Interviewer: The target is the DUF2187 domain-containing protein from Listeria booriae.

Target sequence: MSNTIRNLNMMELNNNKRDNPKQKGKIDTKVVWERDGKKYEGHIEKFYERSALIAIDENIQRQHKAPAKTVVSFKNYAVVKQSS

Starting nanobody: QVKLQESGGGLVQPGESLTLSCAVSVRPDLDYTIGWYRQAPGKQREMVASISKSGSTDYLDSVKGRFTVSRDNTKNTVKLQMNSLKPEDTAIYYCNAQVLDDGTLTLYWGQGTQVTVSS

The predicted pose of the binder on its target:
Amino acid sequence: MSNTIRNLNMMELNNNKRDNPKQKGKIDTKVVWERDGKKYEGHIEKFYERSALIAIDENIQRQHKAPAKTVVSFKNYAVVKQSS
Amino acid sequence: QVKLQESGGGLVQPGESLTLSCAVSVRPDLDYTIGWYRQAPGKQREMVASISKSGSTDYLDSVKGRFTVSRDNTKNTVKLQMNSLKPEDTAIYYCNAQVLDDGTLTLYWGQGTQVTVSS
């Protein structure tokens, strides 16, 4: 479903991400991250060696006056998973 | 496993109040945020209010000043106080848990509770 999920609390990401994490998620996986105290949501468009190109959700772009896409290191985003 | 159970929905007149409750159980060592979402017929589900484990809150602009989310420190409950209800607040309201574990944010959903504000 087109996402209406806001306020995913990325500020509470566990410090355990200090390990050098591998690629997580796949193309179109919904992800969340925090930058400069602002919470972002988007989906993975492409992988690089240690990061992913994220297409930022339109509502988040408008909310934060953010660009359509940004690059986020694997250790800095969380993948979003729905419980069945 | 996370379990969620909403209660408190009903039929009210415009201007009246309702309190929704969400009984939620999450492992105490995990970080989480509890959200209230709503879905009106023909619309997408939208976030209404949220409260983090640490107590930080956020609100949809159209409900600010009318709705208050809070946590009962003596129970595993999150409440949504809805004041000055309007017909446009009519929706199924869902409790949602957003549980962070090792780089994965897992979303859990309750079954929903109907709120109807008659005109």

All structures and binding outcomes here are computed, not measured.

Up, down, or flat: how do the nanobody mutations L100W and L107Y, numbered sequentially, affect binding?

Designer: Far down, in the prediction. In the starting CDR3, L100 rests against target E12 and L13, and L107 against target V80 and Q82. The variant has no reliable pose. The aromatic rings may be too bulky, though neither can be blamed alone.

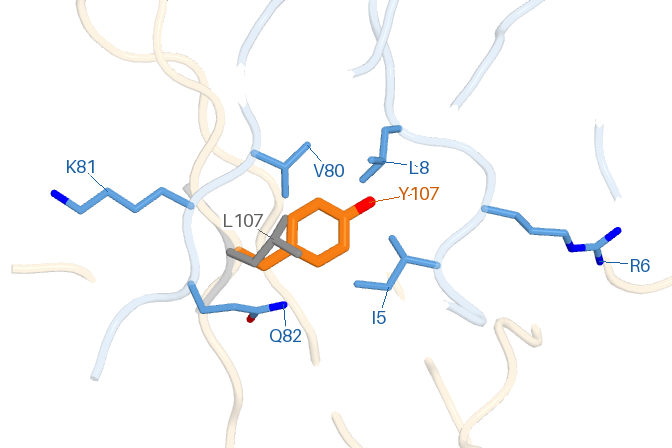
L107Y is overlaid on the earlier pose near target V80 and Q82, with the old side chain gray, the new orange and target residues blue. These views use one predicted model apiece and draw its polar contacts as dashes; the text counts only contacts that most of the models share.

Interviewer: Should I prioritize T106K with Y108N?

Designer: No, predicted binding falls sharply. Both original CDR3 residues lean on target S83, and the variant cannot be placed with confidence. Threonine and tyrosine suit extended strands, so replacing them might unsettle this stretch.

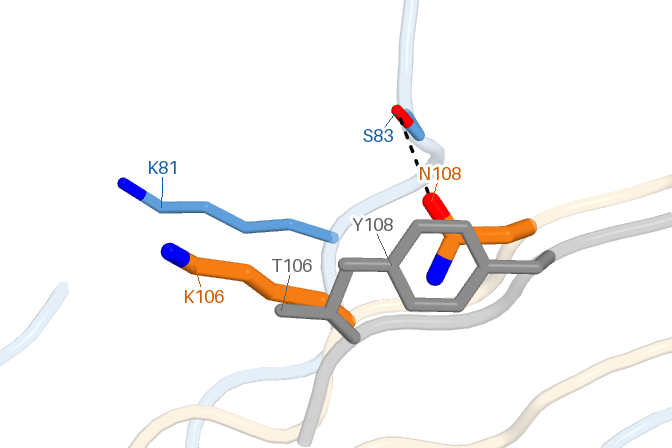
T106K and Y108N appear with target K81 and S83.

Interviewer: Does T33H with L105K improve affinity?

Designer: No, predicted affinity drops steeply, with no dependable pose. T33 in CDR1 only grazes target N7 and N9. L105 contacts target L8 and V80 and pairs its backbone with target V79 and K81. A charge among those hydrophobic groups is a plausible cost, but the mutations aren't separated.

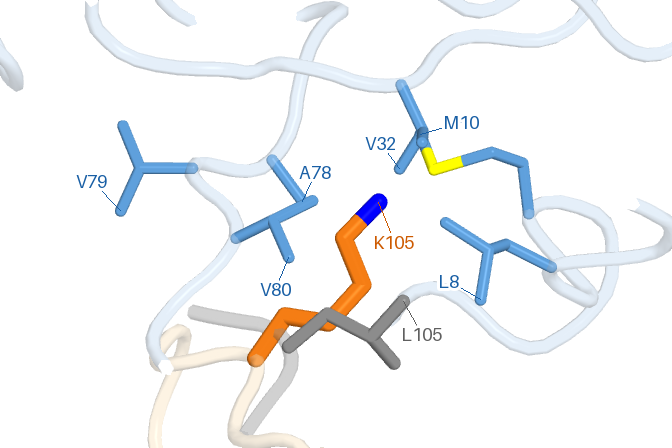
L105K is overlaid on the earlier pose near target L8 and V80.

Interviewer: Is it true that S52Q leaves binding unaffected?

Designer: Yes, predicted binding is essentially unchanged. This CDR2 residue goes from brushing target N9 to brushing target M10, M11, E12 and K39, gaining nothing firm. The starting nanobody remains the best design so far.

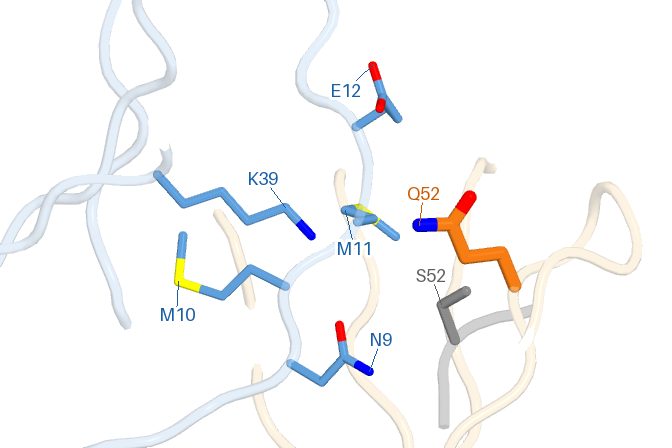
S52Q is shown with target N9, M10, M11, E12 and K39.

Interviewer: Which direction does binding move with S50E and G103S?

Designer: Far downward, as modelled. S50 in CDR2 originally hydrogen-bonds to target N7, and G103 in CDR3 pairs its backbone with target V79. No trustworthy pose emerges, so the contacts can't say which mutation matters.

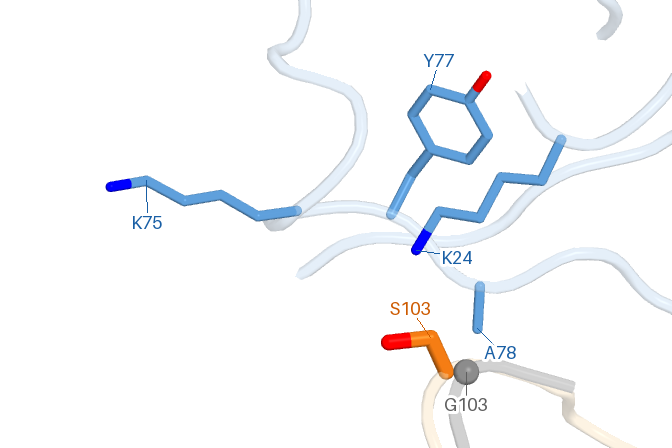
G103S is shown with target K24, K75, Y77 and A78.

Interviewer: Is the D31N, S52Q variant stronger or weaker than the best design so far?

Designer: Stronger, by prediction, so both mutations carry forward. D31 in CDR1 puts a negative charge beside target E12. Neutral N31 keeps that contact and hydrogen-bonds to the target's N9 backbone, while Q52 now touches and hydrogen-bonds to target N7. Since S52Q alone is flat, D31N appears to matter, perhaps by relieving repulsion or by cooperating with Q52.

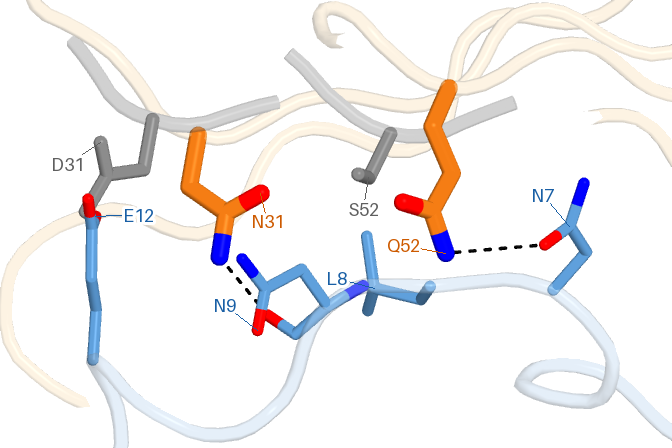
D31N and S52Q appear with target N7, N9 and E12.

Interviewer: Up, down, or flat for T106I with Y108L?

Designer: Down, in the prediction. L108 still rests on target S83, but I106 only skims target K81 and S83, where threonine sits closer against S83. Binder L105 also loses target L8, and binder Y59 its backbone bond to target R6. More aliphatic side chains here seem to buy nothing.

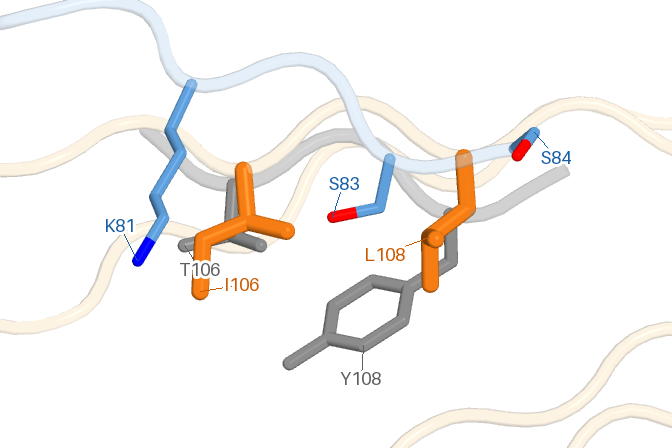
T106I and Y108L appear with target K81, S83 and S84.

Interviewer: Should I prioritize L100M with G103R?

Designer: Yes, predicted binding rises, and both are kept. Flexible M100 trades leucine's contact with target L13 for target E12 and A78. R103 retains glycine's backbone pairing with target V79, reaches target L13, K24 and K75, and hydrogen-bonds to the target backbone at K22 and F74. Binder D102 also gains a salt bridge with target K24. The wider footprint probably helps, though the credit can't be divided.

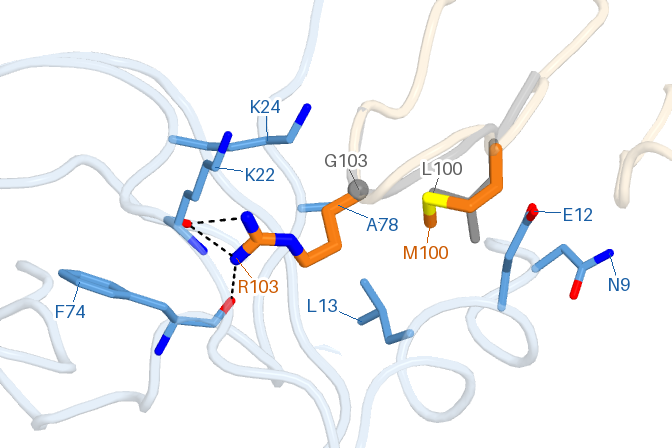
L100M and G103R appear with target E12, L13, K22, K24, F74 and A78.

Interviewer: Does Q98R improve affinity?

Designer: Yes, predicted affinity improves greatly, making this the best design so far. Q98 in CDR3 hardly reaches target T4 and I5. R98 lies against target T4 and hydrogen-bonds to the target backbone at N3, T4 and R6. Arginine's length and multiple donors likely suit this loop's carbonyls, outweighing binder Y37's lost contacts with target T4.

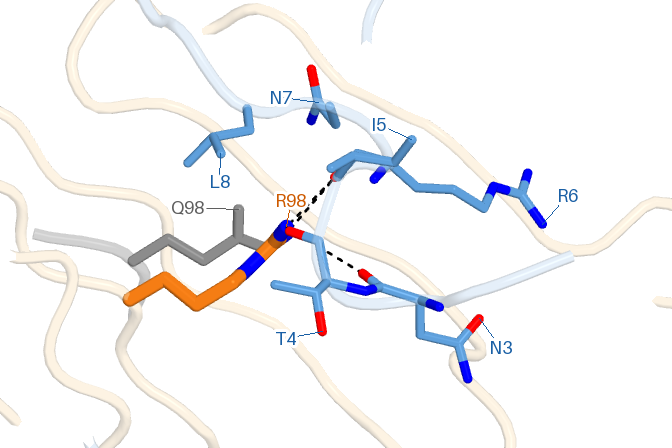
Q98R is shown with target N3, T4, I5 and R6.

Interviewer: Is it true that L105F with L107Y leaves binding unaffected?

Designer: No, binding is expected to drop heavily, and the pose becomes uncertain. The leucines cover target L8, V80 and Q82 while their backbones pair with the target strand. That close pairing may leave little room for rings.

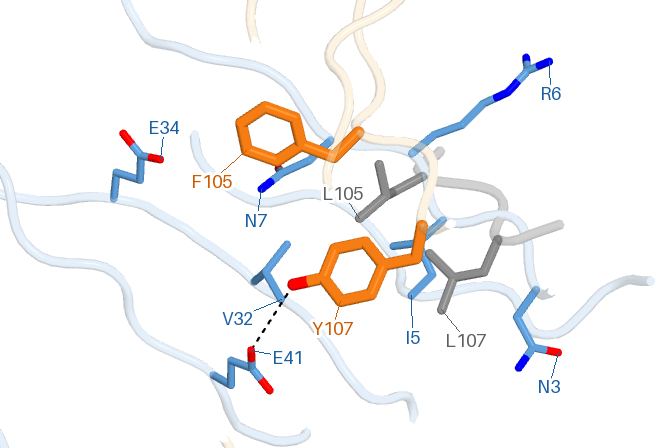
L105F and L107Y appear with target I5, R6, V32 and E34.

Interviewer: Which way does binding move with T57Q and L107Q?

Designer: Sharply downward, as computed. Binder position 57 goes from grazing target N7 to having no steady contact. Q107 keeps its backbone bonds to target K81 and S83 but loses leucine's packing against target V80 and Q82. Binder N31 and T33 lose hydrogen bonds too. Backbone pairing alone seems insufficient.

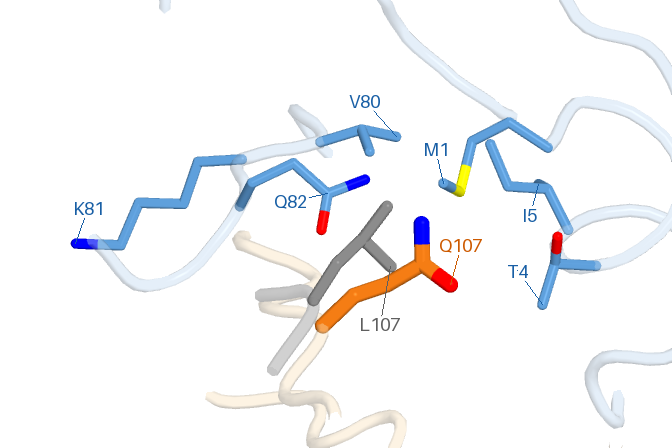
L107Q is shown with target V80, K81 and Q82.

Interviewer: Is the R98T, T106D variant stronger or weaker?

Designer: Much weaker by prediction, with no reliable pose. Threonine is probably too short to replace arginine's bonds to target N3, T4 and R6. Aspartate also puts a charge where T106 meets target S83, so either mutation could contribute.

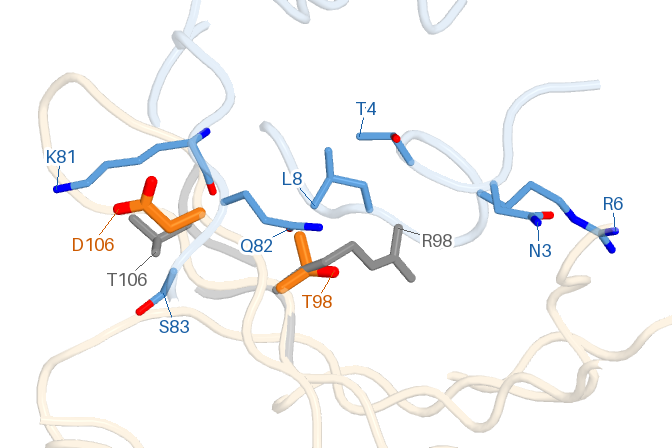
R98T and T106D are overlaid on the earlier pose near target N3, T4, R6 and S83.

Interviewer: Up, down, or flat for R103D with L107E?

Designer: Far down, as modelled. D103 forms a salt bridge with target K24, and E107 forms one with target K30 while still touching target V80 and Q82. But arginine's bonds to target K22 and F74 vanish, the pose shifts, and binder N31 and T33 lose hydrogen bonds. The new charge pairs apparently can't repay those losses.

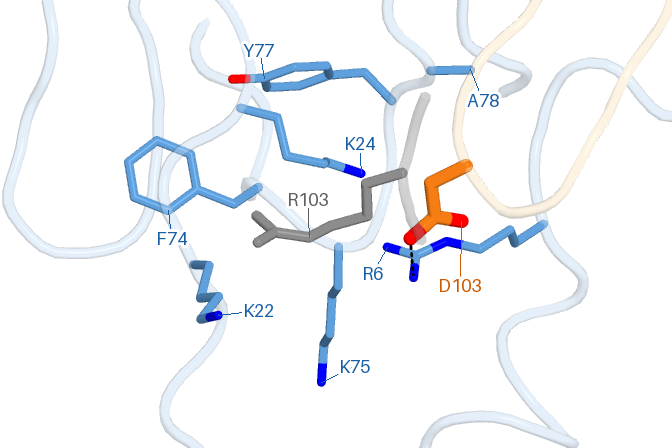
R103D is shown with target K22, K24, F74 and K75.

Interviewer: Should I prioritize S50N?

Designer: No, predicted binding falls. Serine holds target N7 through both backbone and side-chain hydrogen bonding. Asparagine still bonds to it but loses the backbone link, and binder M47 and M100 lose contact with target N3 and E12, respectively. Even modest extra bulk may disturb the fit.

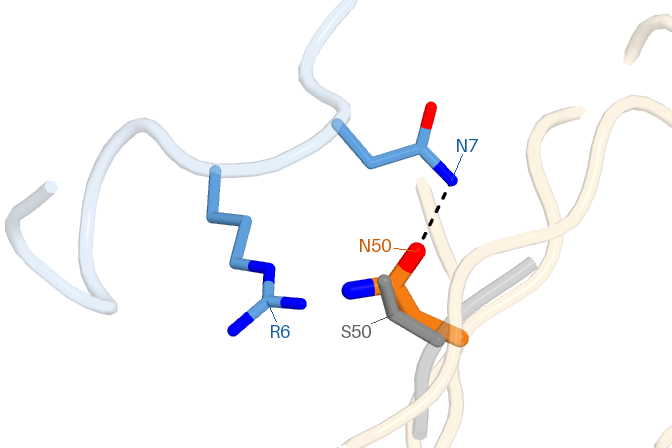
S50N is shown with target R6 and N7.

Interviewer: Does S50P with L107S improve affinity?

Designer: No, computed affinity drops steeply. Proline has no hydrogen-bond donor and merely brushes target N7. S107 keeps the backbone pairing but gives up leucine's contact with target V80 and Q82. Both losses could matter.

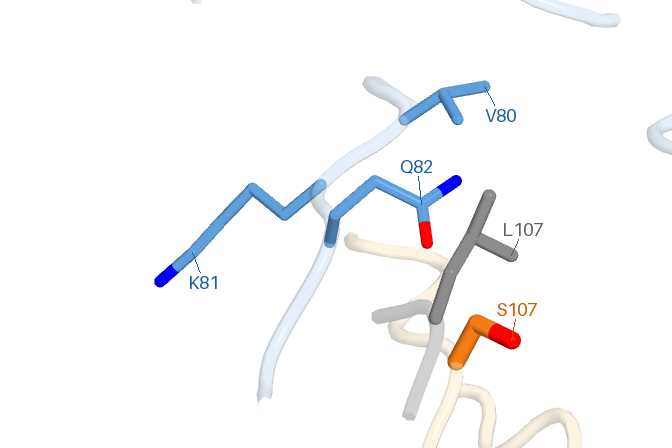
L107S is shown with target V80, K81 and Q82.

Interviewer: Is it true that S50G with L105G leaves binding unaffected?

Designer: No, predicted binding falls a long way, without a dependable pose. The glycines remove the hydroxyl that meets target N7 and the side chain that covers target L8. Added flexibility might also loosen the strand pairing.

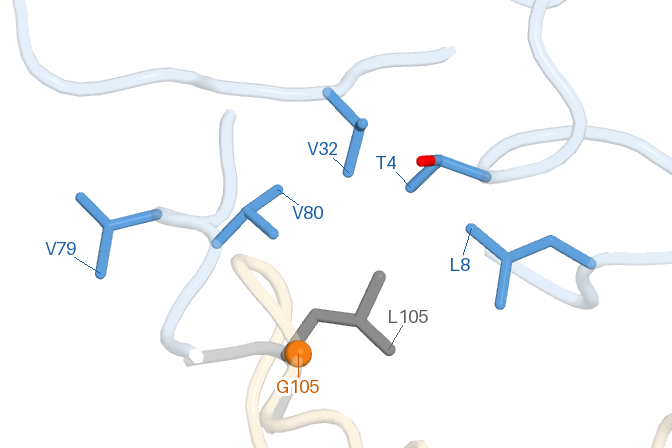
L105G is overlaid on the earlier pose near target L8, V79 and V80.

Interviewer: Which direction does binding move with S50Q?

Designer: Far downward, in the prediction. Glutamine loses serine's bonds to target N7 and scarcely touches it. Binder N31 also loses its bonds to target N9 and E12, and binder T33 its bond to target N7. This suggests that polarity isn't enough here without a compact shape.

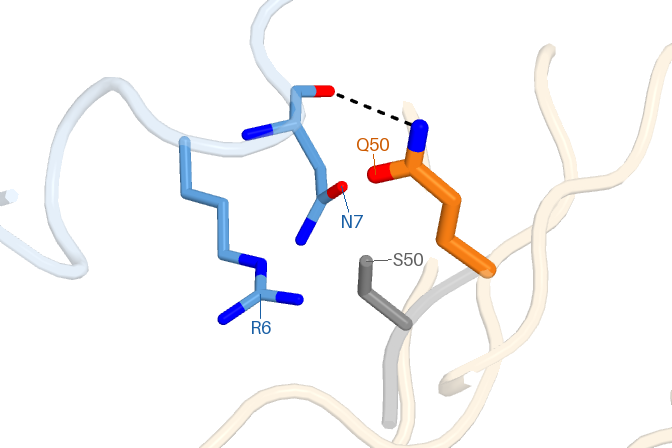
S50Q is shown with target R6 and N7.

Interviewer: Which design is best overall?

Designer: The one carrying D31N, S52Q, Q98R, L100M and G103R. It is predicted to bind far better than the start, with a confidently modelled interface.

Final sequence: QVKLQESGGGLVQPGESLTLSCAVSVRPDLNYTIGWYRQAPGKQREMVASIQKSGSTDYLDSVKGRFTVSRDNTKNTVKLQMNSLKPEDTAIYYCNARVMDDRTLTLYWGQGTQVTVSS

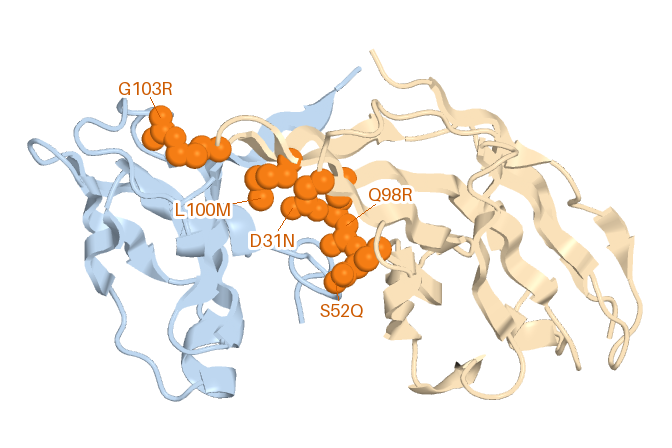
The final complex shows the target in pale blue and the binder in pale orange, with the mutated side chains as orange spheres.

Interviewer: What does this target want from a binder?

Designer: The predictions favor a CDR3 that pairs its backbone with target V79, K81 and S83, with leucines at binder positions 105 and 107 covering target L8, V80 and Q82. They favor long hydrogen-bond donors reaching the target backbone, most clearly R98, and also R103 in company with M100. Around target N7, N9 and E12, they prefer neutral polar binder residues: N31, Q52 and a small serine at 50.

They disfavor larger amides at binder position 50, and probably an acid beside target E12. Variants placing aromatic, charged, polar or tiny residues at the two leucines all fare badly, as do those replacing binder T106 or Y108, though that evidence comes only from paired mutations. New salt bridges aren't favored when they come at the cost of the existing hydrogen-bond network.